Researcher: What surface of the target does the binder cover?

Modeller: The target is a TusA family sulfurtransferase from Segnochrobactrum spirostomi. The binder, a nanobody, covers one face of a helix, the neighbouring strands and a short loop, where hydrophobic side chains sit among arginines. Every structure and binding outcome here comes from computation, with nothing measured.

Researcher: The target sequence is: MQADAPLLDLLGLRCPLPVMRMRAALAEAAAGSRLVIRVNDPLAAVDIPHACREDGHAARLVTRDGTALTFEVRKRI

The starting nanobody, numbered sequentially along the chain, is: QVQLVESGGGLVQAGGSLRLSCAASERISDSPLSGWFRQAPGKEREFVAAISGDGGSTDYADSVKGRFTISRDNNKNTISLQMNSLKPEDTAVYYCAALWQDEDSDEWDAYWHWGQGTQVTVSS

The predicted pose of the binder on its target:
């Protein structure tokens, strides 16, 4: 049975804080592990996939719920 | 590979209207989220409006609500921004942007693509 990825709930935070929090969490994560991220700042929704590409991680948009966006991120190996 | 091209910018007097258009080289309905951002000289890039890939959900910055309307046309493969009641503070370069990802791949390659921008200038 696969364990659920931890959730980083960043609702209410504005750029640049969501990317900074994501990077801090990924720094502590094991290579290849997943992180689920929720944001509602539209600029953060742009910055999260960009930062992942810069750092070599993978990202996808999983869901939208109103203004809230949920990304999954997988830390590089 | 994805290209976005804006058009429709220009000079307009306060109170006037403009319609911006963004043509995409890939099917825009395959992008789960697209929209418009703007940047005035010496200021940070600002969110303006977004629309979902199916067109069913829209979102607007508070500064433009009631004045701007985002829409999309699947037949023309475009997204548009109707800008009414323009103010001098709406002066900026307007950028079309779209999030793209391959839903069938485990590559998780979400990334935003941007147009080159179109200038909107509102004179008082």
């Amino acid at each position: 049975m696969q364990a659920d990825a931890p959730l980083l709930d960043l609702l209410g935070l504005r750029c640049p804080l969501p990317v900074m929090r994501m990077r801090a969490a990924l720094a502590e994560a094991a290579a290849g592990s997943r992180l689920v991220i929720r944001v509602n700042d539209p600029l953060a929704a742009v910055d999260i996939p960009h930062a992942c590409r810069e750092d070599g991680h993978a990202a996808r948009l999983v869901t939208r719920d109103g203004t809230a966006l949920t990304f999954e991120v997988r830390k590089r190996i | 590979q994805v290209q976005l091209v804006e058009s429709g910018g220009g000079l307009v007097q306060a109170g006037g209207s403009l319609r911006l258009s963004c043509a995409a080289s890939e099917r825009i309905s395959d992008s789960p989220l697209s929209g418009w951002f703007r940047q005035a000289p010496g200021k940070e890039r600002e969110f303006v409006a977004a629309i979902s890939g199916d067109g069913g959900s829209t979102d607007y910055a508070d500064s433009v609500k009631g004045r701007f309307t985002i829409s999309r046309d699947n037949n023309k493969n475009t997204i548009s921004l109707q800008m009414n009641s323009l103010k001098p503070e709406d002066t900026a370069v307007y950028y079309c942007a779209a999030l793209w990802q391959d839903e069938d791949s485990d590559e998780w390659d979400a990334y935003w693509h941007w147009g080159q921008g179109t200038q909107v200038t509102v004179s008082s």

What happens with Gln101Leu in CDR3? The glutamine lies against the target's Arg60 and Leu61 and hydrogen-bonds to the Leu61 backbone.

Modeller: It is predicted to weaken binding greatly, and no reliable pose emerges. Leucine's side chain cannot hydrogen-bond, so the lost link to the strand is a plausible cause.

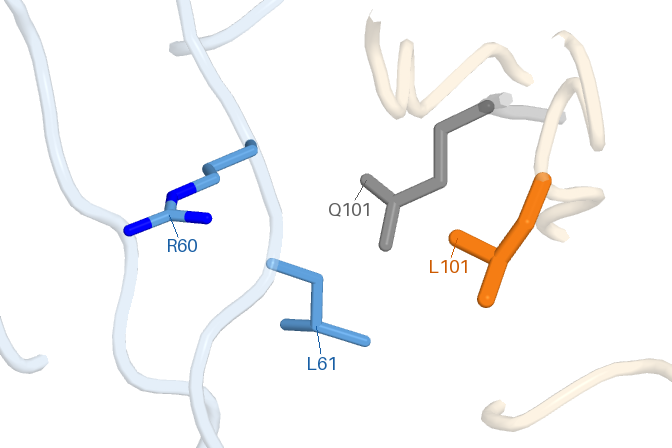
Gln101Leu beside the target's Arg60 and Leu61, with the old side chain gray, the new one orange and target residues blue. Throughout, dashed lines are the polar contacts of just the one model drawn; a bond that most other predictions lack is treated as absent in the text.

Researcher: And Ala110Lys, also in CDR3? The alanine touches the target's Arg60 and shares a backbone hydrogen bond with its Ala59.

Modeller: That ranks far lower, and its placement is too uncertain to read contacts from. A long, positive side chain probably sits badly between the target's Arg53 and Arg60.

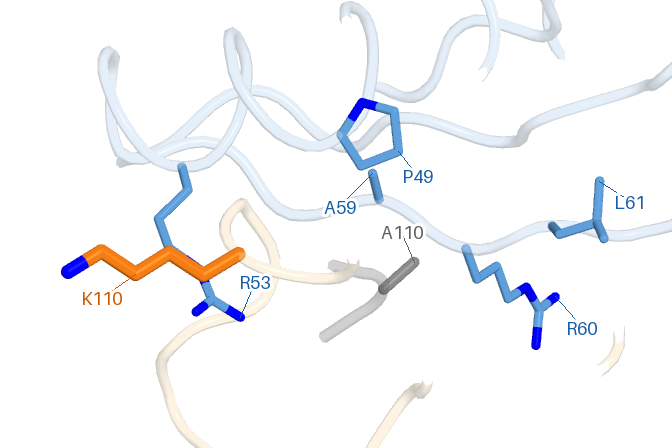
Ala110Lys laid onto the parent's pose, with the target's Pro49, Arg53, Ala59, Arg60 and Leu61.

Researcher: Consider Leu33His/Leu99Phe. Leu33 in CDR1 rests on the target's Arg64 and Leu69, and Leu99 in CDR3 on its Leu61.

Modeller: The modelled interaction gets much weaker. His33 keeps only Leu69, while Phe99 extends to the target's Pro49 and Phe71. The binder's Asp109 gains a salt bridge to target Arg53 but loses its backbone bond to target Ala59. The ring may displace CDR3, or histidine may be too polar for its site.

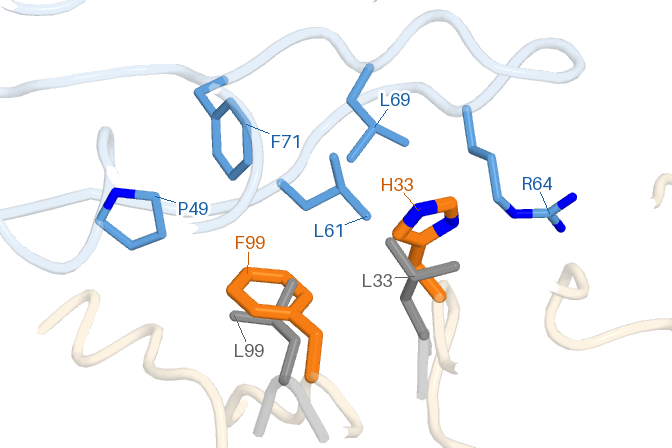
Leu33His/Leu99Phe with the target's Pro49, Leu61, Arg64, Leu69 and Phe71.

Researcher: What about Ala110Val, replacing that alanine beside the target's Ala59 and Arg60?

Modeller: It comes out ahead in the prediction and becomes the parent sequence. Valine contacts the target's Pro49, Ala59, Arg60 and Phe71, and its backbone bonds to Arg53. The binder's Asp109 also pairs with that arginine, while its Ser57, Asp106 and Trp108 lose hydrogen bonds. A compact, nonpolar branch seems to fill a hollow that alanine leaves open and lysine does not suit.

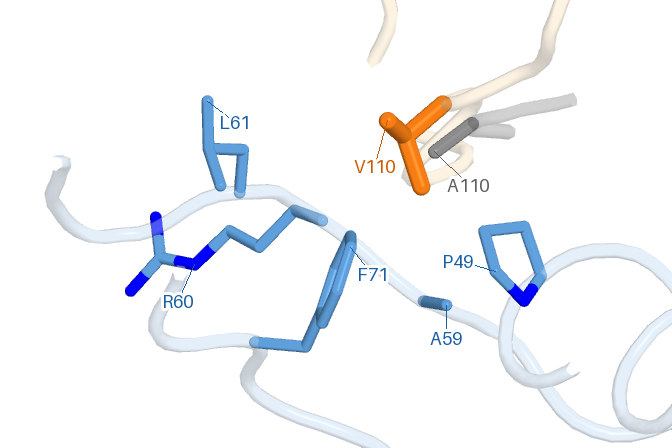
Ala110Val among the target's Pro49, Ala59, Arg60, Leu61 and Phe71.

Researcher: How does Ser52Phe/Trp112Tyr fare? Ser52 in CDR2 meets the target's Arg64. Trp112 in CDR3 covers the target's Ala45 and Val46 and hydrogen-bonds to the Ala45 backbone.

Modeller: It falls far behind in the prediction. Phe52 adds contact with target Thr67, but Tyr112 retains only Val46. The binder's Leu33 and Ser57 also slip off the target loop. A poorer hold on the helix and crowding at the loop could both contribute.

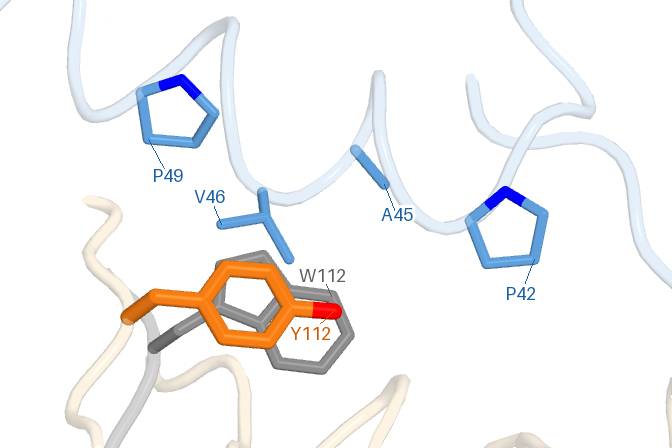
Trp112Tyr beside the target's Pro42, Ala45, Val46 and Pro49.

Researcher: And Asp106Ser/Trp112Phe? In this parent, Asp106 in CDR3 has no stable contact, while Trp112 holds the target's Ala45 and Val46.

Modeller: The variant ranks lower. Ser106 makes no lasting contact either, and the binder's Leu33 leaves target Leu69. Phe112 still covers both helix residues but lacks the indole NH for the backbone bond. That may matter, though neither mutation is seen alone.

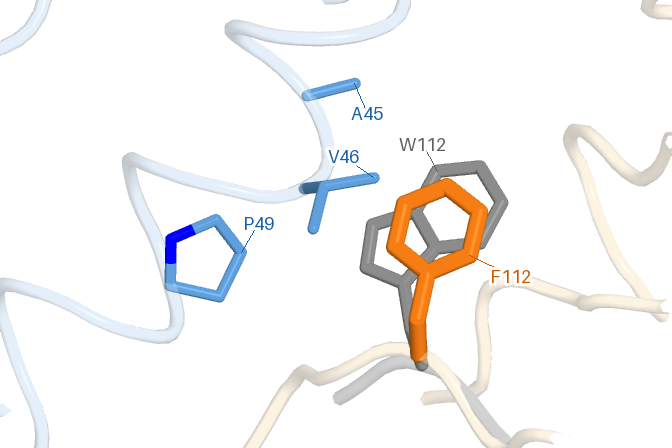
Trp112Phe with the target's Ala45, Val46 and Pro49.

Researcher: Take Ser52Asp/Gln101Ile. The serine lies against the target's Arg64, and the glutamine touches its Arg60 and bonds to its Leu61 backbone.

Modeller: Predicted binding is much weaker. Asp52 forms a salt bridge with Arg64 and touches target Gly66. Ile101 touches Leu61 without the hydrogen bond, and the binder's Asp109 loses its backbone link to the strand. This fits a need for glutamine's amide, although the aspartate may also cost something.

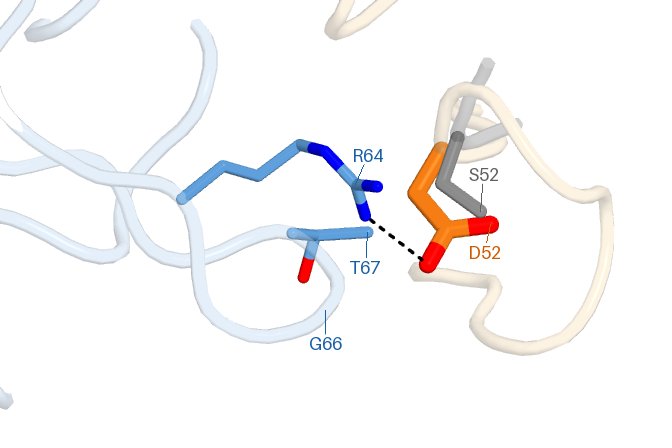
Ser52Asp near the target's Arg64, Gly66 and Thr67.

Researcher: What of Pro32Ile/Asp54Asn? Pro32 in CDR1 sits on the target's Leu61, and Asp54 in CDR2 forms a salt bridge with its Arg64.

Modeller: It ranks well below the parent. Ile32 adds target Leu69 and a backbone bond to Arg64, but neutral Asn54 loses its hold. The binder's Leu33, Ser52 and Gln101 give up packing too. Removing the charge may hurt, as may replacing a proline that stiffens CDR1.

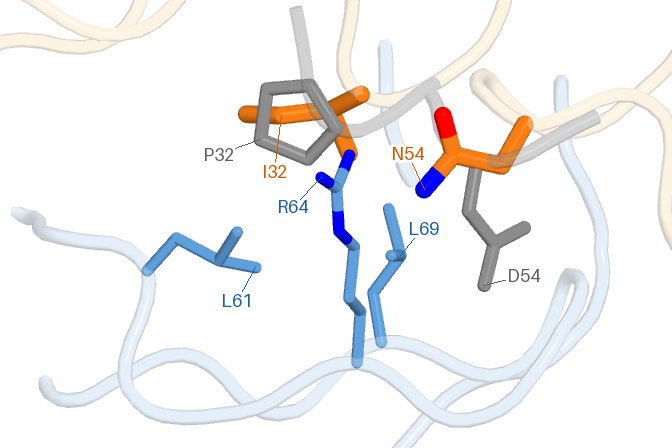
Pro32Ile/Asp54Asn with the target's Leu61, Arg64 and Leu69.

Researcher: How about Val110Gln/Tyr111Asp? The valine occupies the hollow by the target's Pro49 and Phe71, while Tyr111 only grazes its Arg53.

Modeller: The pair is predicted to weaken binding sharply. Asp111 makes a salt bridge with Arg53, and Gln110 bonds to the target backbone at Ala59 and Leu61. However, it leaves Pro49 and Phe71, and CDR1 and CDR2 lose contacts. The new polar bonds apparently fail to repay the lost packing.

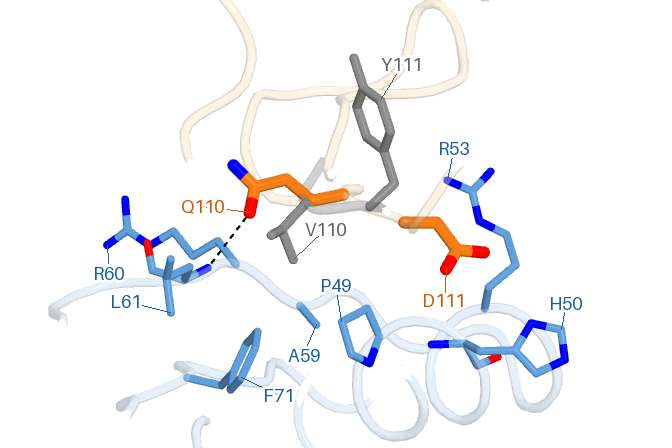
Val110Gln/Tyr111Asp with the target's Pro49, His50, Arg53, Ala59, Arg60, Leu61 and Phe71.

Researcher: And Leu33Asn/Asp59Gly? Leu33 touches the target's Thr67 and Leu69, and the binder's Asp59, in CDR2, also touches Thr67.

Modeller: The modelled interaction weakens considerably. Asn33 keeps only Leu69, Gly59 has no steady partner, and the binder's Ser57 leaves target Gly66. The likely cost is a looser grip on the target loop, with either mutation possibly responsible.

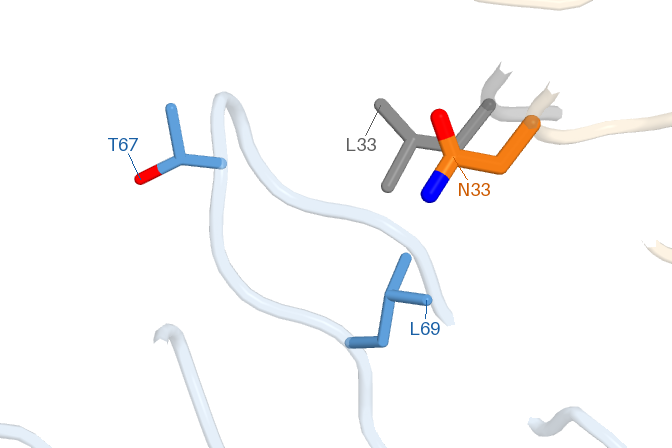
Leu33Asn beside the target's Thr67 and Leu69.

Researcher: What does Asp109Leu/Tyr111Phe do? Asp109 has a salt bridge to the target's Arg53 and a backbone bond to its Ala59. Tyr111 just brushes Arg53.

Modeller: It comes out far behind in the prediction. Leu109 has neither bond and hardly reaches Ala59, while Phe111 only skims target Pro49 and Arg53. The binder's Val110 also loses its bond to Arg53. Polar anchoring seems to go with little packing in return.

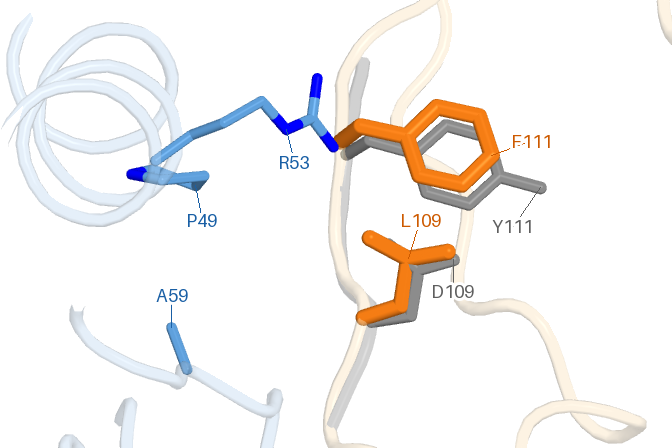
Asp109Leu/Tyr111Phe near the target's Pro49, Arg53 and Ala59.

Researcher: Now Ser52Thr/Tyr111Ala, where the serine meets the target's Arg64 and the tyrosine makes glancing contact with its Arg53?

Modeller: This is predicted to strengthen binding, and both mutations enter the parent sequence. Thr52 keeps Arg64 and adds target Thr67, Ala111 still grazes Arg53, and the binder's Leu99 reaches target Phe71. The binder's Asp109 and Val110 lose their bonds to Arg53, so those appear dispensable. Threonine's extra methyl may improve the fit, or removing the ring may let CDR3 settle.

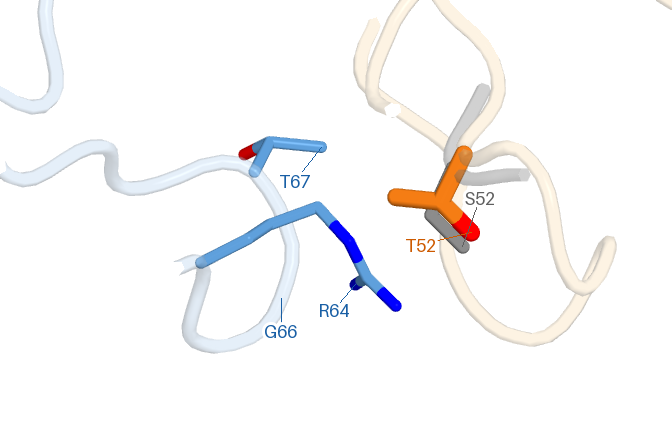
Ser52Thr with the target's Arg64, Gly66 and Thr67.

Researcher: What about Gly53Asp/Ser105Asp, in CDR2 and CDR3 respectively? Neither original residue has a consistent target contact.

Modeller: It ranks higher and is carried forward as the parent sequence. The binder's Asp53 forms a salt bridge with target Arg64. Asp105 lightly touches target Arg60, which the binder's Gln101 no longer rests on. Negative charge at previously idle positions plausibly complements these arginines, though the credit cannot be divided.

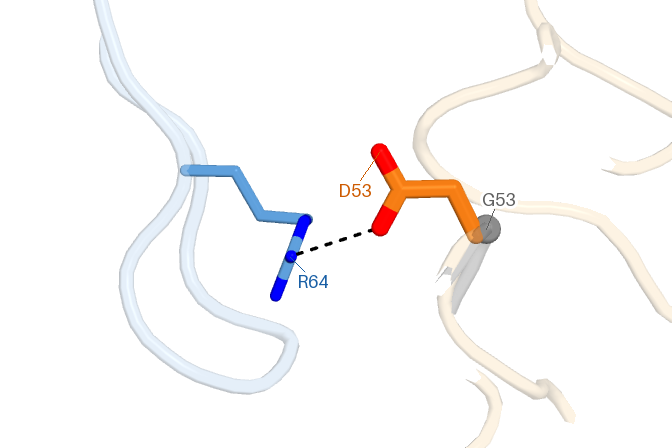
Gly53Asp beside the target's Arg64.

Researcher: And Asp109Gly/Val110Trp? Both original residues now bond through their backbones to the target's Ala59, and valine also contacts its Pro49, Arg60 and Phe71.

Modeller: Binding is predicted to be far weaker. Both backbone bonds go, and Trp110 lies on target Arg60 and Leu61, outside the hollow. The binder's Gln101 loses Leu61, although its Glu107 pairs with Arg60. Tryptophan is probably too large, and glycine may loosen the loop.

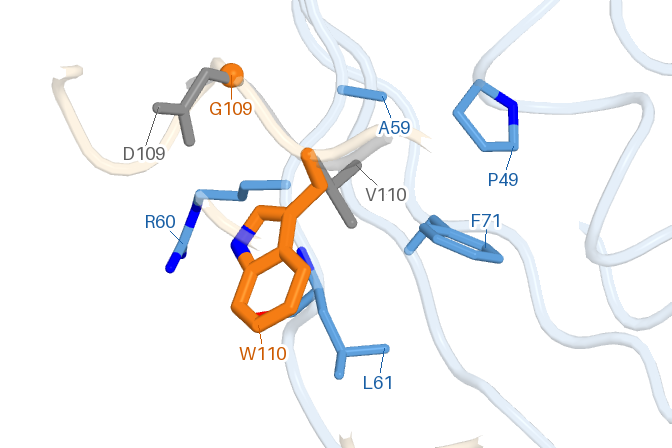
Asp109Gly/Val110Trp with the target's Pro49, Ala59, Arg60, Leu61 and Phe71.

Researcher: How does Thr52Asp do alone? The threonine rests against the target's Arg64 and Thr67.

Modeller: It ranks much lower. Asp52 gains a salt bridge to Arg64 but leaves Thr67, and the binder's Asp54 loses its own bridge. The acids may compete for one arginine and repel each other. Since aspartate here also accompanies a drop before the binder has Asp53, the position itself may not suit a charge.

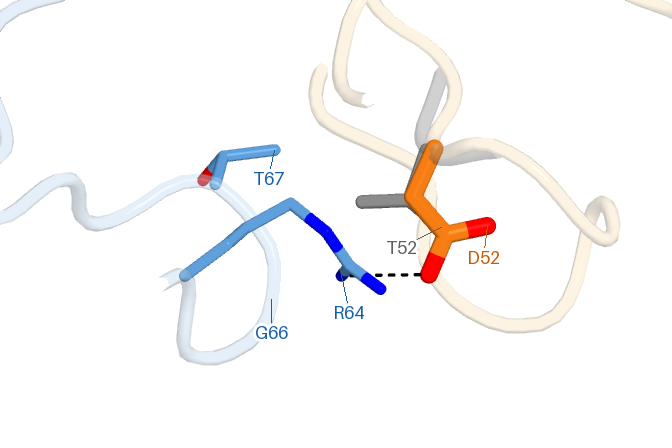
Thr52Asp near the target's Arg64, Gly66 and Thr67.

Researcher: Consider Ser57Tyr/Asp59Gln in CDR2. The serine touches the target's Gly66, and the aspartate its Thr67.

Modeller: The modelled interaction gets weaker. Tyr57 stays on Gly66, and Gln59 keeps Thr67 while reaching target Pro42 and bonding to the target's Asn40 backbone. But the binder's Leu33 loses Thr67 and target Leu69, and its Thr52 loses Thr67. The larger side chains may prop their neighbours away.

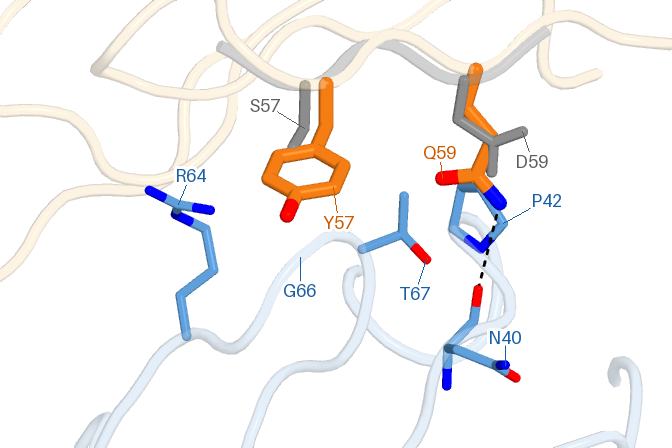
Ser57Tyr/Asp59Gln with the target's Asn40, Pro42, Arg64, Gly66 and Thr67.

Researcher: And Thr52Leu/Ser57Ala? Thr52 contacts the target's Arg64 and Thr67, and Ser57 its Gly66.

Modeller: That lands far behind in the prediction. Leu52 keeps Arg64 but trades Thr67 for Gly66, Ala57 has no stable contact, and the binder's Leu33 leaves Thr67. Small hydroxyl-bearing residues seem to fit this loop better, though the two effects cannot be separated.

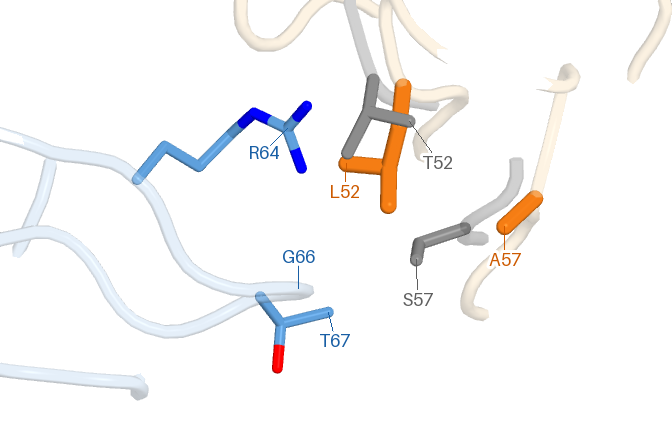
Thr52Leu/Ser57Ala with the target's Arg64, Gly66 and Thr67.

Researcher: Which design ranks highest overall?

Modeller: The one carrying Ser52Thr/Gly53Asp/Ser105Asp/Ala110Val/Tyr111Ala. It ranks far above the start and has a confidently predicted interface.

Its sequence is: QVQLVESGGGLVQAGGSLRLSCAASERISDSPLSGWFRQAPGKEREFVAAITDDGGSTDYADSVKGRFTISRDNNKNTISLQMNSLKPEDTAVYYCAALWQDEDDDEWDVAWHWGQGTQVTVSS

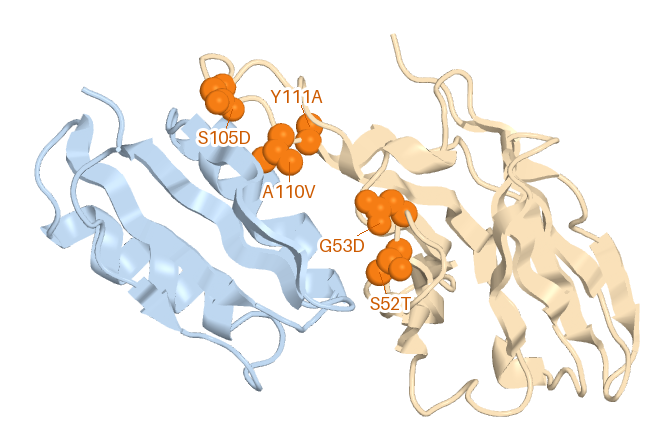
The final complex, with the target pale blue, the binder pale orange and side chains that differ from the start as orange spheres.

Researcher: So what does this target want from a binder?

Modeller: Along the strands, the predictions favor a compact hydrophobic residue, the binder's Val110, by target Pro49 and Phe71. They also favor backbone bonds from binder positions 109 and 110 to target Ala59, and glutamine at 101 bonding to target Leu61. The binder's Pro32 and Leu99 cover that leucine. On the helix, they favor tryptophan at binder position 112, while 111 can be small. The binder's Trp108 spreads across the strands and its framework Phe37, Phe47 and Trp114 cover the helix, but no variant tests those.

Around the target's Arg64 and the adjoining loop, the predictions favor threonine at binder position 52 and aspartates at 53 and 54, with the binder's Leu33, Ser57 and Asp59 retained. They disfavor lysine at 110, leucine at 101 and aspartate at 52. Paired mutations suggest, less firmly, avoiding bulky residues at 52 and 110 and polar ones at 33 and 110. A new salt bridge or hydrogen bond is best avoided when it displaces the packing around it.